User: The target is the protein component of bacterial ribonuclease P: MHATKDDIKATSRLTQQAAFDSLRKTKIRWVSKGFALQAMQATTPSEQLGFCIIASKKTAKSAVLRNRMRRRLRAVALEILPHHAKSGMDYMVVARKDAPTLGIEELRRDMVWCLKRLDLLKDVS

The starting antibody Fv, with its heavy (HC) and light (LC) chains each numbered sequentially, is: VH: QVQLVQSGAEVKKPGASVKVSCKASGYTFTNHPINWMRQAPGQGLEWMGWIKAAADKTTYADKFQGRVTFTLDTSISTAYMELSRLRSDDTAVYYCARESPGSLSGTFDYWGQGTLVTVSS VL: DVVMTQSPLSLPVTLGQPASISCRSSQSLLEIDGYNALHWYLQKPGQSPQLLIYLASNRASGVPDRFSGSGSGTDFTLKISRVEAEDVGVYYCMQSYTNPFTFGQGTKLEIK

Predicted starting complex, target first:
């Protein structure tokens, strides 16, 4: 599997901002130890899955730490979301304090669990 | 020091309703689902469903669908379970439990002390 | 619904001896991430249940290392290497693979 550098393909800049704002306020949200997974139905018809990774200054003041959070969560999201998450949705992964220190296996399990609890796993049948 | 404290024992007649409270402390209430279980005297555990404020989501086991309602009051970190049209076979200890975050997926790490509900004529 | 079947339902054990409890599910509990959604609880006499083992083989915080869990798919085992008096109670397996979450019937462990 080859990861891409750009993790979001939702919409144009204007629609990206609207999608981003909707994702921040969504009630489709599940919190794990290292991140929160949030989702919203995509406003533009697409089979392509859109997602973004957020690590704010409120979560960590160090830019180095925020970059590590984003890198780790992006790796997990690229592995899990395109293959297992329902299409037609935009996703946001919001870093939490423990994101840089949890094992990568734990972050993977947590993302699958968040999808399952939100009824966002792909139908396998 | 996570703690779940439930309301006291109740005696009800068939056909009535009961509302059990579960007050949570020691954690961010809206980050964790509350699951409800019951245990009839001398019998095993039965899952009734769950509720989570942040997900705005409630699930009831089919057996209880139409008779059970879960609600939350986030201002006082309290969950409620209301069971209506009570029958004698609803006599049980009812438990609330906090669902574990993350890597403990689908587990209940803290339980309330239980609330005995007795349904008798 | 996923049916969880425990064996034995009653388990008298001599103090200091090993004990083993079987749990079988009516369908695979193996998640797409390679972990099994199978957990063990102990309900000591007069107490609420407490988490013992999660994801088939991981001990919960504060659980002594004489407890171990194993298995995958549909067949799971809880082992106690050396039973102590405080281990008395009813052991339940539970699946969180799909709704409704379901428990085994319970295995009552007693000394002698």
């Amino acid at each position: 599997m080859h990861a891409t550098k750009d993790d979001i393909k939702a919409t144009s800049r204007l629609t990206q901002q609207a999608a981003f704002d909707s994702l921040r306020k969504t009630k489709i949200r599940w919190v794990s130890k290292g991140f929160a997974l949030q989702a919203m139905q995509a406003t533009t018809p697409s089979e392509q899955l859109g997602f973004c990774i957020i690590a704010s200054k409120k979560t960590a003041k160090s830019a180095v730490l925020r970059n590590r959070m984003r890198r780790r969560l992006r790796a997990v999201a690229l592995e899990i979301l395109p293959h297992h998450a329902k299409s037609g949705m935009d996703y946001m992964v919001v870093a939490r304090k423990d994101a840089p220190t949890l094992g990568i296996e734990e972050l993977r399990r947590d993302m699958v669990w968040c999808l399952k609890r939100l009824d966002l796993l792909k139908d396998v049948s | 020091q996570v703690q779940l404290v439930q309301s006291g024992a109740e005696v009800k007649k068939p056909g009535a309703s009961v509302k059990v409270s579960c007050k949570a402390s020691g954690y961010t209430f809206t980050n964790h689902p509350i699951n409800w279980m019951r245990q009839a005297p001398g019998q095993g555990l039965e899952w009734m469903g769950w509720i989570k404020a942040a997900a705005d989501k409630t699930t009831y086991a089919d057996k209880f669908q139409g008779r059970v309602t879960f609600t939350l009051d986030t201002s006082i970190s309290t969950a409620y379970m209301e069971l209506s049209r009570l029958r004698s076979d609803d006599t049980a200890v009812y438990y609330c439990a906090r669902e574990s975050p993350g890597s403990l997926s689908g587990t209940f790490d803290y339980w309330g002390q239980g609330t005995l509900v007795t349904v008798s004529s | 619904d996923v049916v969880m079947t425990q064996s034995p339902l009653s388990l008298p054990v001599t103090l200091g001896q090993p004990a083993s409890i079987s749990c079988r599910s009516s369908q695979s509990l193996l998640e797409i991430d390679g972990y099994n959604a199978l957990h063990w609880y102990l309900q000591k006499p007069g107490q609420s249940p407490q988490l013992l083992i999660y994801l088939a083989s991981n001990r919960a915080s504060g659980v002594p290392d004489r407890f171990s869990g194993s298995g995958s798919g549909t067949d799971f085992t809880l082992k106690i290497s050396r039973v102590e008096a405080e281990d008395v109670g009813v052991y339940y397996c539970m699946q969180s693979y799909t709704n409704p979450f379901t428990f085994g019937q319970g295995t009552k462990l007693e000394i002698k």

All structures and outcomes here are computed, not measured in experiments.

What does HC S103→W do?

Advisor: In CDR-H3, HC S103 hydrogen-bonds to target E106 and, through its backbone, to D110. The substitution is predicted to be helpful and becomes the baseline. Tryptophan lies against E105, E106 and R109 on a target helix, hydrogen-bonding to the latter two, while LC D33 gains a salt bridge to target R109. Covering more of this helix probably explains the gain.

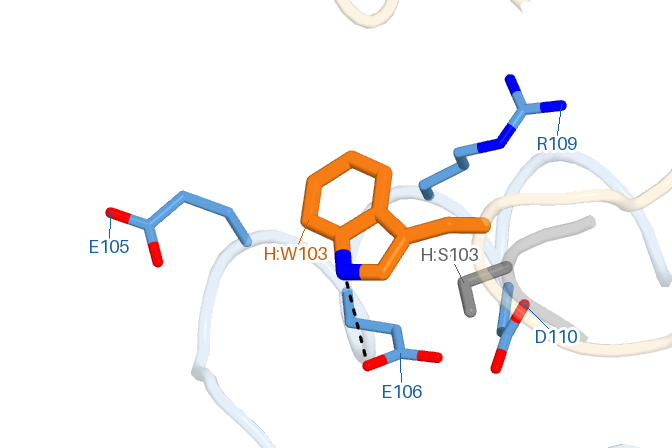
HC S103→W is shown with the old side chain gray, the new one orange, and target E105, E106, R109 and D110 blue. Throughout, dashed lines are the polar contacts of just the one model drawn; some don't hold up in repeat predictions, and the text doesn't count them.

User: What about HC W103→N/LC E31→D?

Advisor: HC W103 covers that helix, and LC E31 in CDR-L1 pairs with target K116. This mutant is less likely to bind, by the model. Aspartate keeps the salt bridge, but asparagine loses target E105 and R109. The missing ring is the likelier cause, though neither change is isolated.

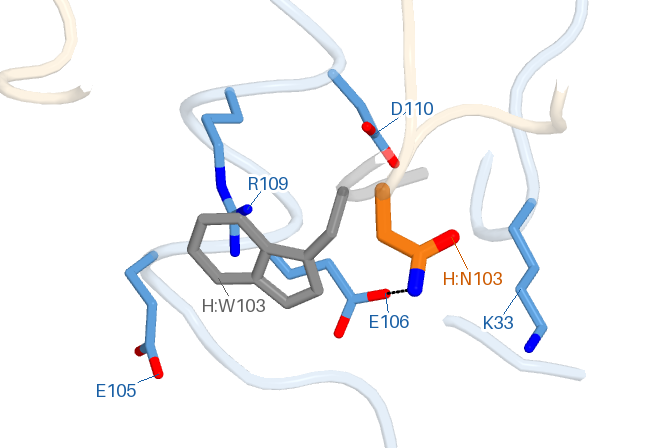
HC W103→N is shown beside target E105, E106, R109 and D110.

User: And HC P101→L?

Advisor: This CDR-H3 proline rests against target K33. The change is computed to be favorable and is carried forward. Leucine reaches both S32 and K33 in a target loop, and the HC G102 backbone gains a hydrogen bond to target R109. Longer reach or a freer backbone may be responsible.

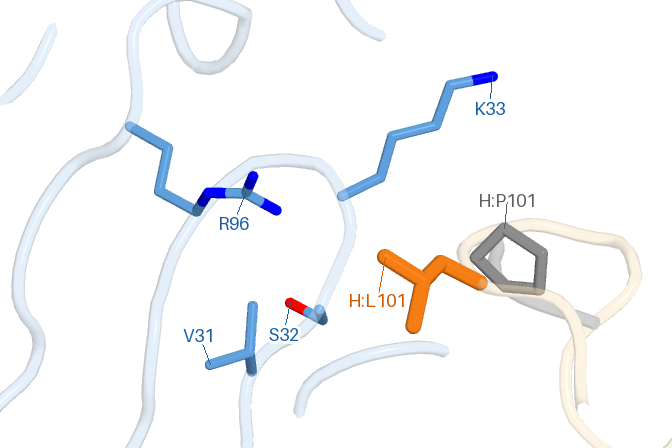
HC P101→L is shown with target V31, S32, K33 and R96.

User: How does LC F101→M fare?

Advisor: LC F101, in CDR-L3, only grazes target W113 and R117 in the baseline. Replacing it is predicted to be harmful, so phenylalanine stays. Methionine brushes the same residues, and the contacts do not explain the loss.

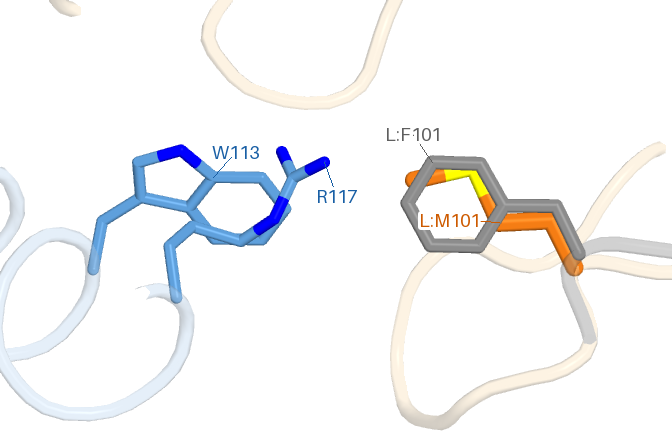
LC F101→M is shown near target W113 and R117.

User: What happens with HC S105→M?

Advisor: This CDR-H3 serine sits against target W113, its backbone hydrogen-bonded to R109. By the model, the mutant is far less likely to bind. Methionine still meets W113, but the backbone bond disappears, as do the contact of HC W103 with target E105 and the LC D33 salt bridge. A longer side chain may push its neighbors out of place.

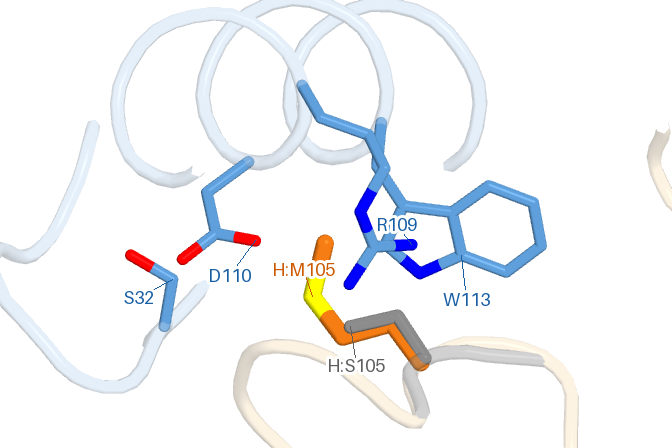
HC S105→M is shown among target S32, R109, D110 and W113.

User: And HC K52→Y?

Advisor: HC K52, in CDR-H2, leans on W30 in a target strand. Tyrosine is predicted to be helpful and joins the baseline. It keeps that contact and adds a hydrogen bond to the backbone of target V31, so a ring tipped with a hydroxyl seems to suit this strand.

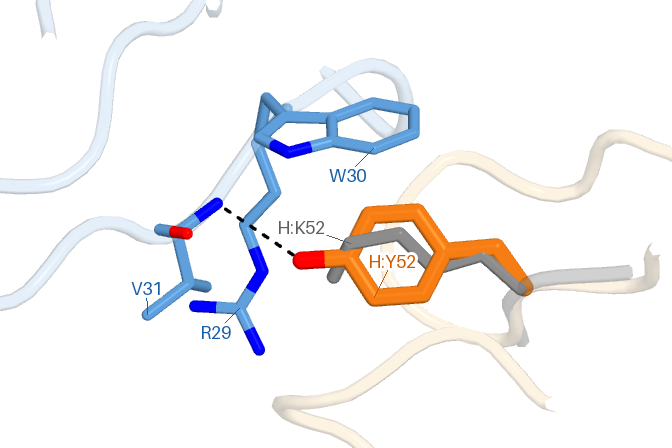
HC K52→Y is shown alongside target R29, W30 and V31.

User: What does LC S96→Y do?

Advisor: The backbone of this CDR-L3 serine hydrogen-bonds to target K116. The substitution is computed to be neutral and is not kept. Tyrosine preserves that bond, contacts target W113 and hydrogen-bonds to R117, yet the additions bring no evident benefit.

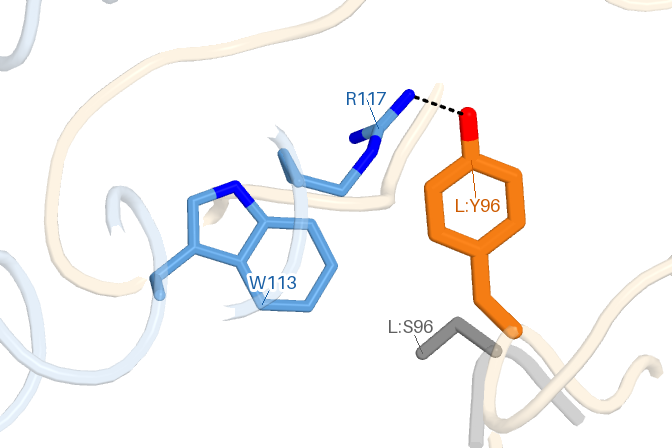
LC S96→Y is shown with target W113 and R117.

User: How about HC G102→A?

Advisor: HC G102, in CDR-H3, makes a backbone hydrogen bond to target R109. Alanine is computed to be unfavorable. It touches target K33 and E106, but that bond is lost, along with the one from the HC W103 backbone to target E106. The loop may need glycine's small size or flexibility.

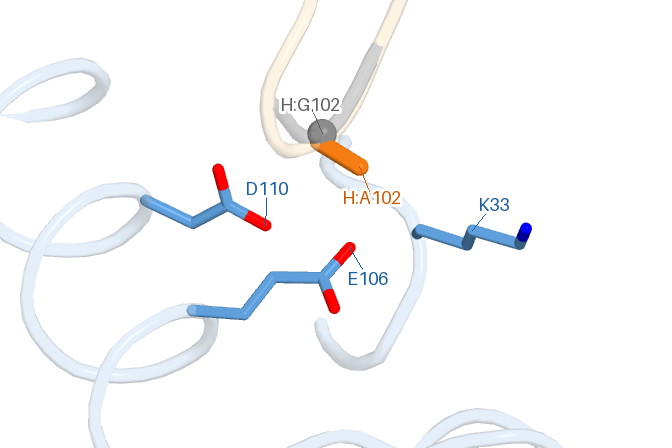
HC G102→A is shown near target K33, E106 and D110.

User: What of HC S105→L/LC Y35→F?

Advisor: HC S105 contacts target W113, while LC Y35 in CDR-L1 hydrogen-bonds to target E105 and rests on R109. The pair is predicted to be harmful. Leucine adds contact with target D110 and a backbone bond to R109, whereas phenylalanine loses the E105 bond. Either could be responsible, although bulk at HC 105 would fit the methionine result.

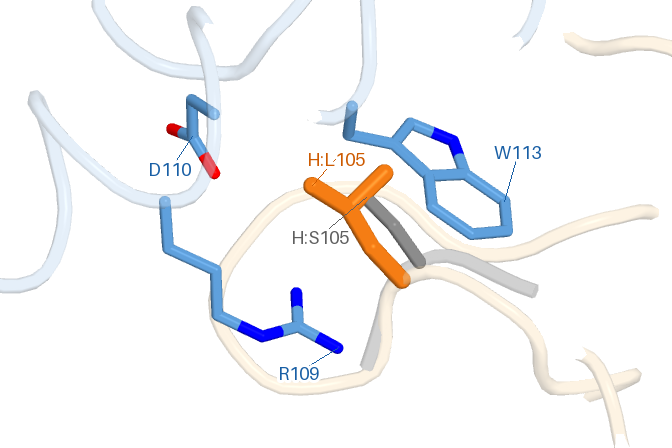
HC S105→L is shown beside target R109, D110 and W113.

User: And LC I32→F?

Advisor: This CDR-L1 isoleucine lies against target H84 and V112. The mutant is about as likely to bind as the baseline, by the model, so the baseline stands. Phenylalanine meets the same residues, apparently gaining nothing from its ring.

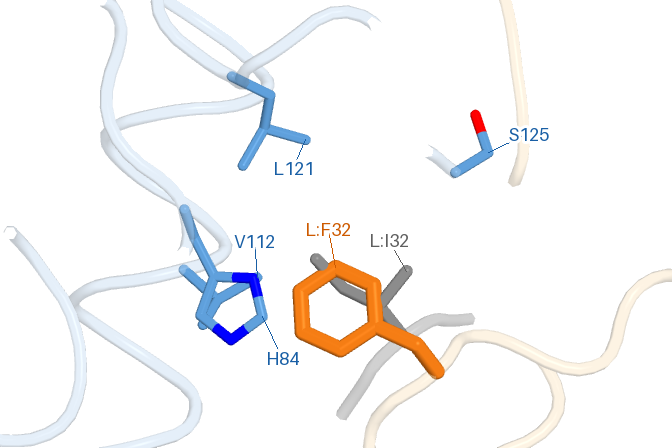
LC I32→F is shown with target H84 and V112.

User: What does LC Y35→K do?

Advisor: LC Y35 bonds to target E105 and contacts R109. Lysine is predicted to be harmless but no improvement, and is not adopted. It loses the E105 bond and scarcely reaches R109, while LC E31 gains a salt bridge to that arginine. This may compensate, or the tyrosine may contribute little.

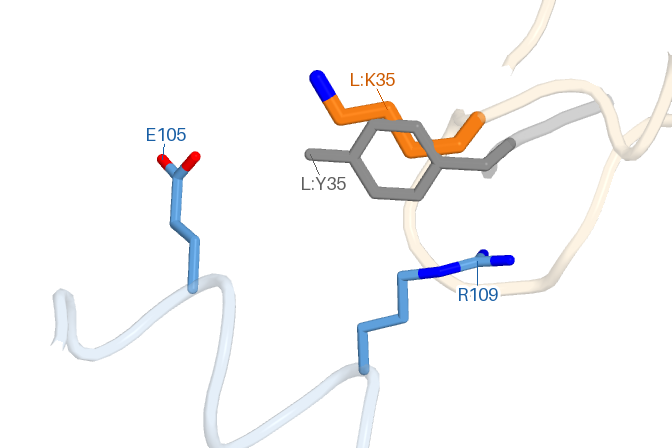
LC Y35→K is shown near target E105 and R109.

User: How does HC A55→Y/LC I32→D fare?

Advisor: HC A55, in CDR-H2, only skims target K27, R29 and W30, while LC I32 contacts target H84 and V112. Together the substitutions are computed to be favorable, and both enter the baseline. Tyrosine fits against target I28, W30 and L118 and hydrogen-bonds to the L118 backbone, and HC D56 gains a backbone bond to target K27. LC D32 makes little contact, but LC E31 gains a salt bridge to target R109. Broader packing and extra negative charge near a basic helix could each contribute.

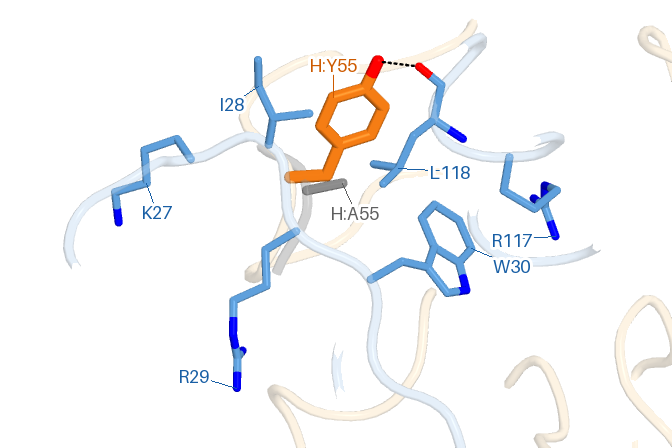
HC A55→Y is shown among target K27, I28, R29, W30 and L118.

User: What about HC Y55→A/LC P100→L?

Advisor: HC Y55 spans target I28, W30 and L118, whereas LC P100 in CDR-L3 has no lasting target contact. The combination is predicted to be neutral, leaving the baseline unchanged. Alanine gives up the tyrosine's packing and leucine makes no steady contact, but HC K57 pairs with target D119, and LC S96 and N99 hydrogen-bond to target K116. These gains may offset the loss, so HC Y55 does not appear indispensable.

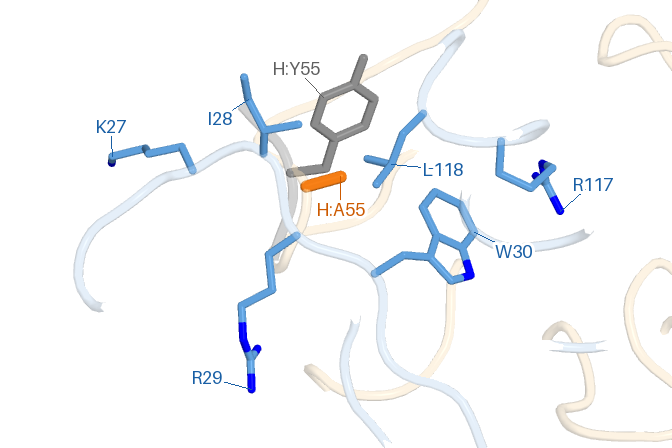
HC Y55→A is shown with target K27, I28, R29, W30 and L118.

User: And HC Y52→W?

Advisor: HC Y52 rests on target W30 and bonds to the V31 backbone. Tryptophan is computed to be strongly unfavorable. The mutant cannot be placed reliably, so its contacts are unknown. Possibly the larger ring, which also lacks the hydroxyl, fits poorly against the strand.

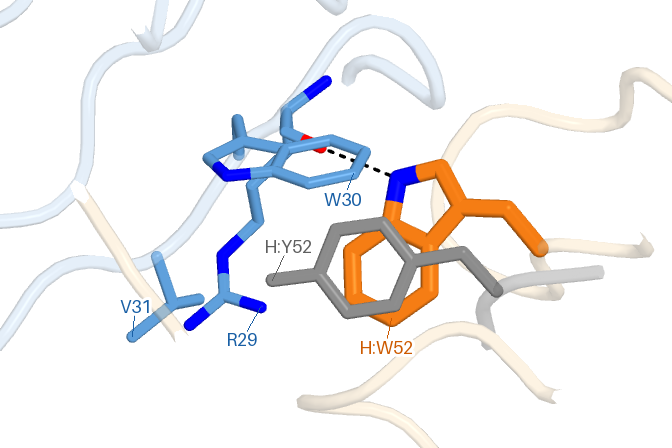
HC Y52→W is shown beside target R29, W30 and V31.

User: What happens with HC Y55→M/L101→Y?

Advisor: HC Y55 contacts target I28, W30 and L118, while HC L101 now only brushes target V31, S32, K33 and R96. The model makes this mutant less likely to bind. Methionine keeps W30 and L118 but loses I28 and the hydrogen bond, and HC Y101 settles against target S32 and K33. The cost cannot be assigned to either substitution alone.

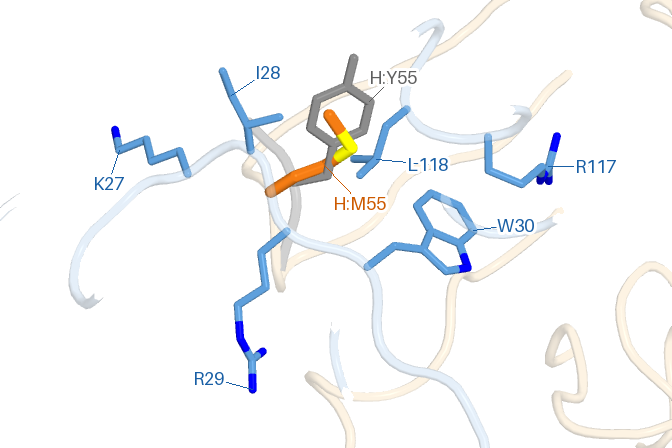
HC Y55→M is shown near target I28, W30 and L118.

User: How about HC K57→E/G106→H?

Advisor: HC K57 in CDR-H2 lightly touches target D119, as HC G106 in CDR-H3 does target W113. This pair is predicted to be very harmful, and no dependable arrangement emerges. Glutamate might repel D119, or histidine might crowd W113, but both explanations are conjecture.

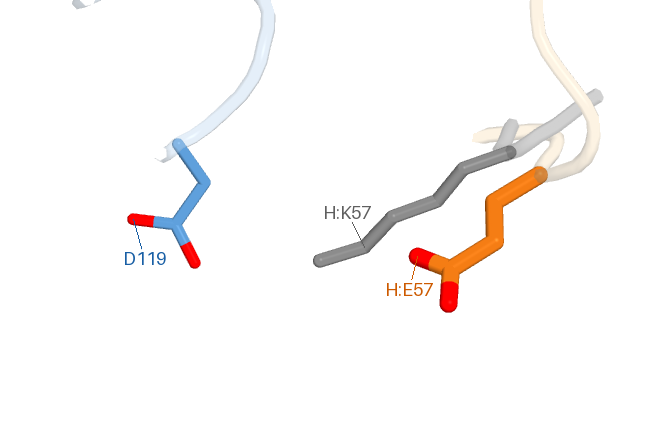
HC K57→E is shown with target D119.

User: Which design ranks best overall?

Advisor: The baseline carrying HC K52→Y/A55→Y/P101→L/S103→W and LC I32→D is far more likely to bind than the starting design, by the model. Its sequence is: VH: QVQLVQSGAEVKKPGASVKVSCKASGYTFTNHPINWMRQAPGQGLEWMGWIYAAYDKTTYADKFQGRVTFTLDTSISTAYMELSRLRSDDTAVYYCARESLGWLSGTFDYWGQGTLVTVSS VL: DVVMTQSPLSLPVTLGQPASISCRSSQSLLEDDGYNALHWYLQKPGQSPQLLIYLASNRASGVPDRFSGSGSGTDFTLKISRVEAEDVGVYYCMQSYTNPFTFGQGTKLEIK

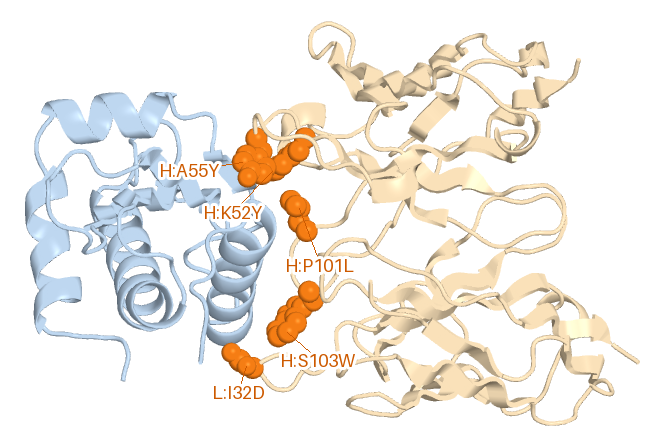
The final complex is shown with the target pale blue, the binder pale orange, and side chains that differ from the start as orange spheres.

User: What does this target want from a binder?

Advisor: The predictions favor aromatic side chains on two surfaces. HC W103 covers the target helix at E105, E106 and R109, while HC Y52 meets the target strand at W30 and bonds to its backbone. HC Y55 extends that patch to target I28 and L118, though its benefit appears only together with LC I32→D. At HC 101, leucine is preferred to proline.

Acidic residues complement the target's basic ones in the modelled interface: HC E99 pairs with target R117, LC D33 with target R109, and LC E31 with target R109 and K116.

The predictions also favor keeping HC G102 and S105 small and retaining LC F101. They argue against tryptophan at HC 52 and against the combination HC K57→E/G106→H. Added rings at LC 32 or 96 bring no computed gain, so extra bulk seems useful only at particular sites.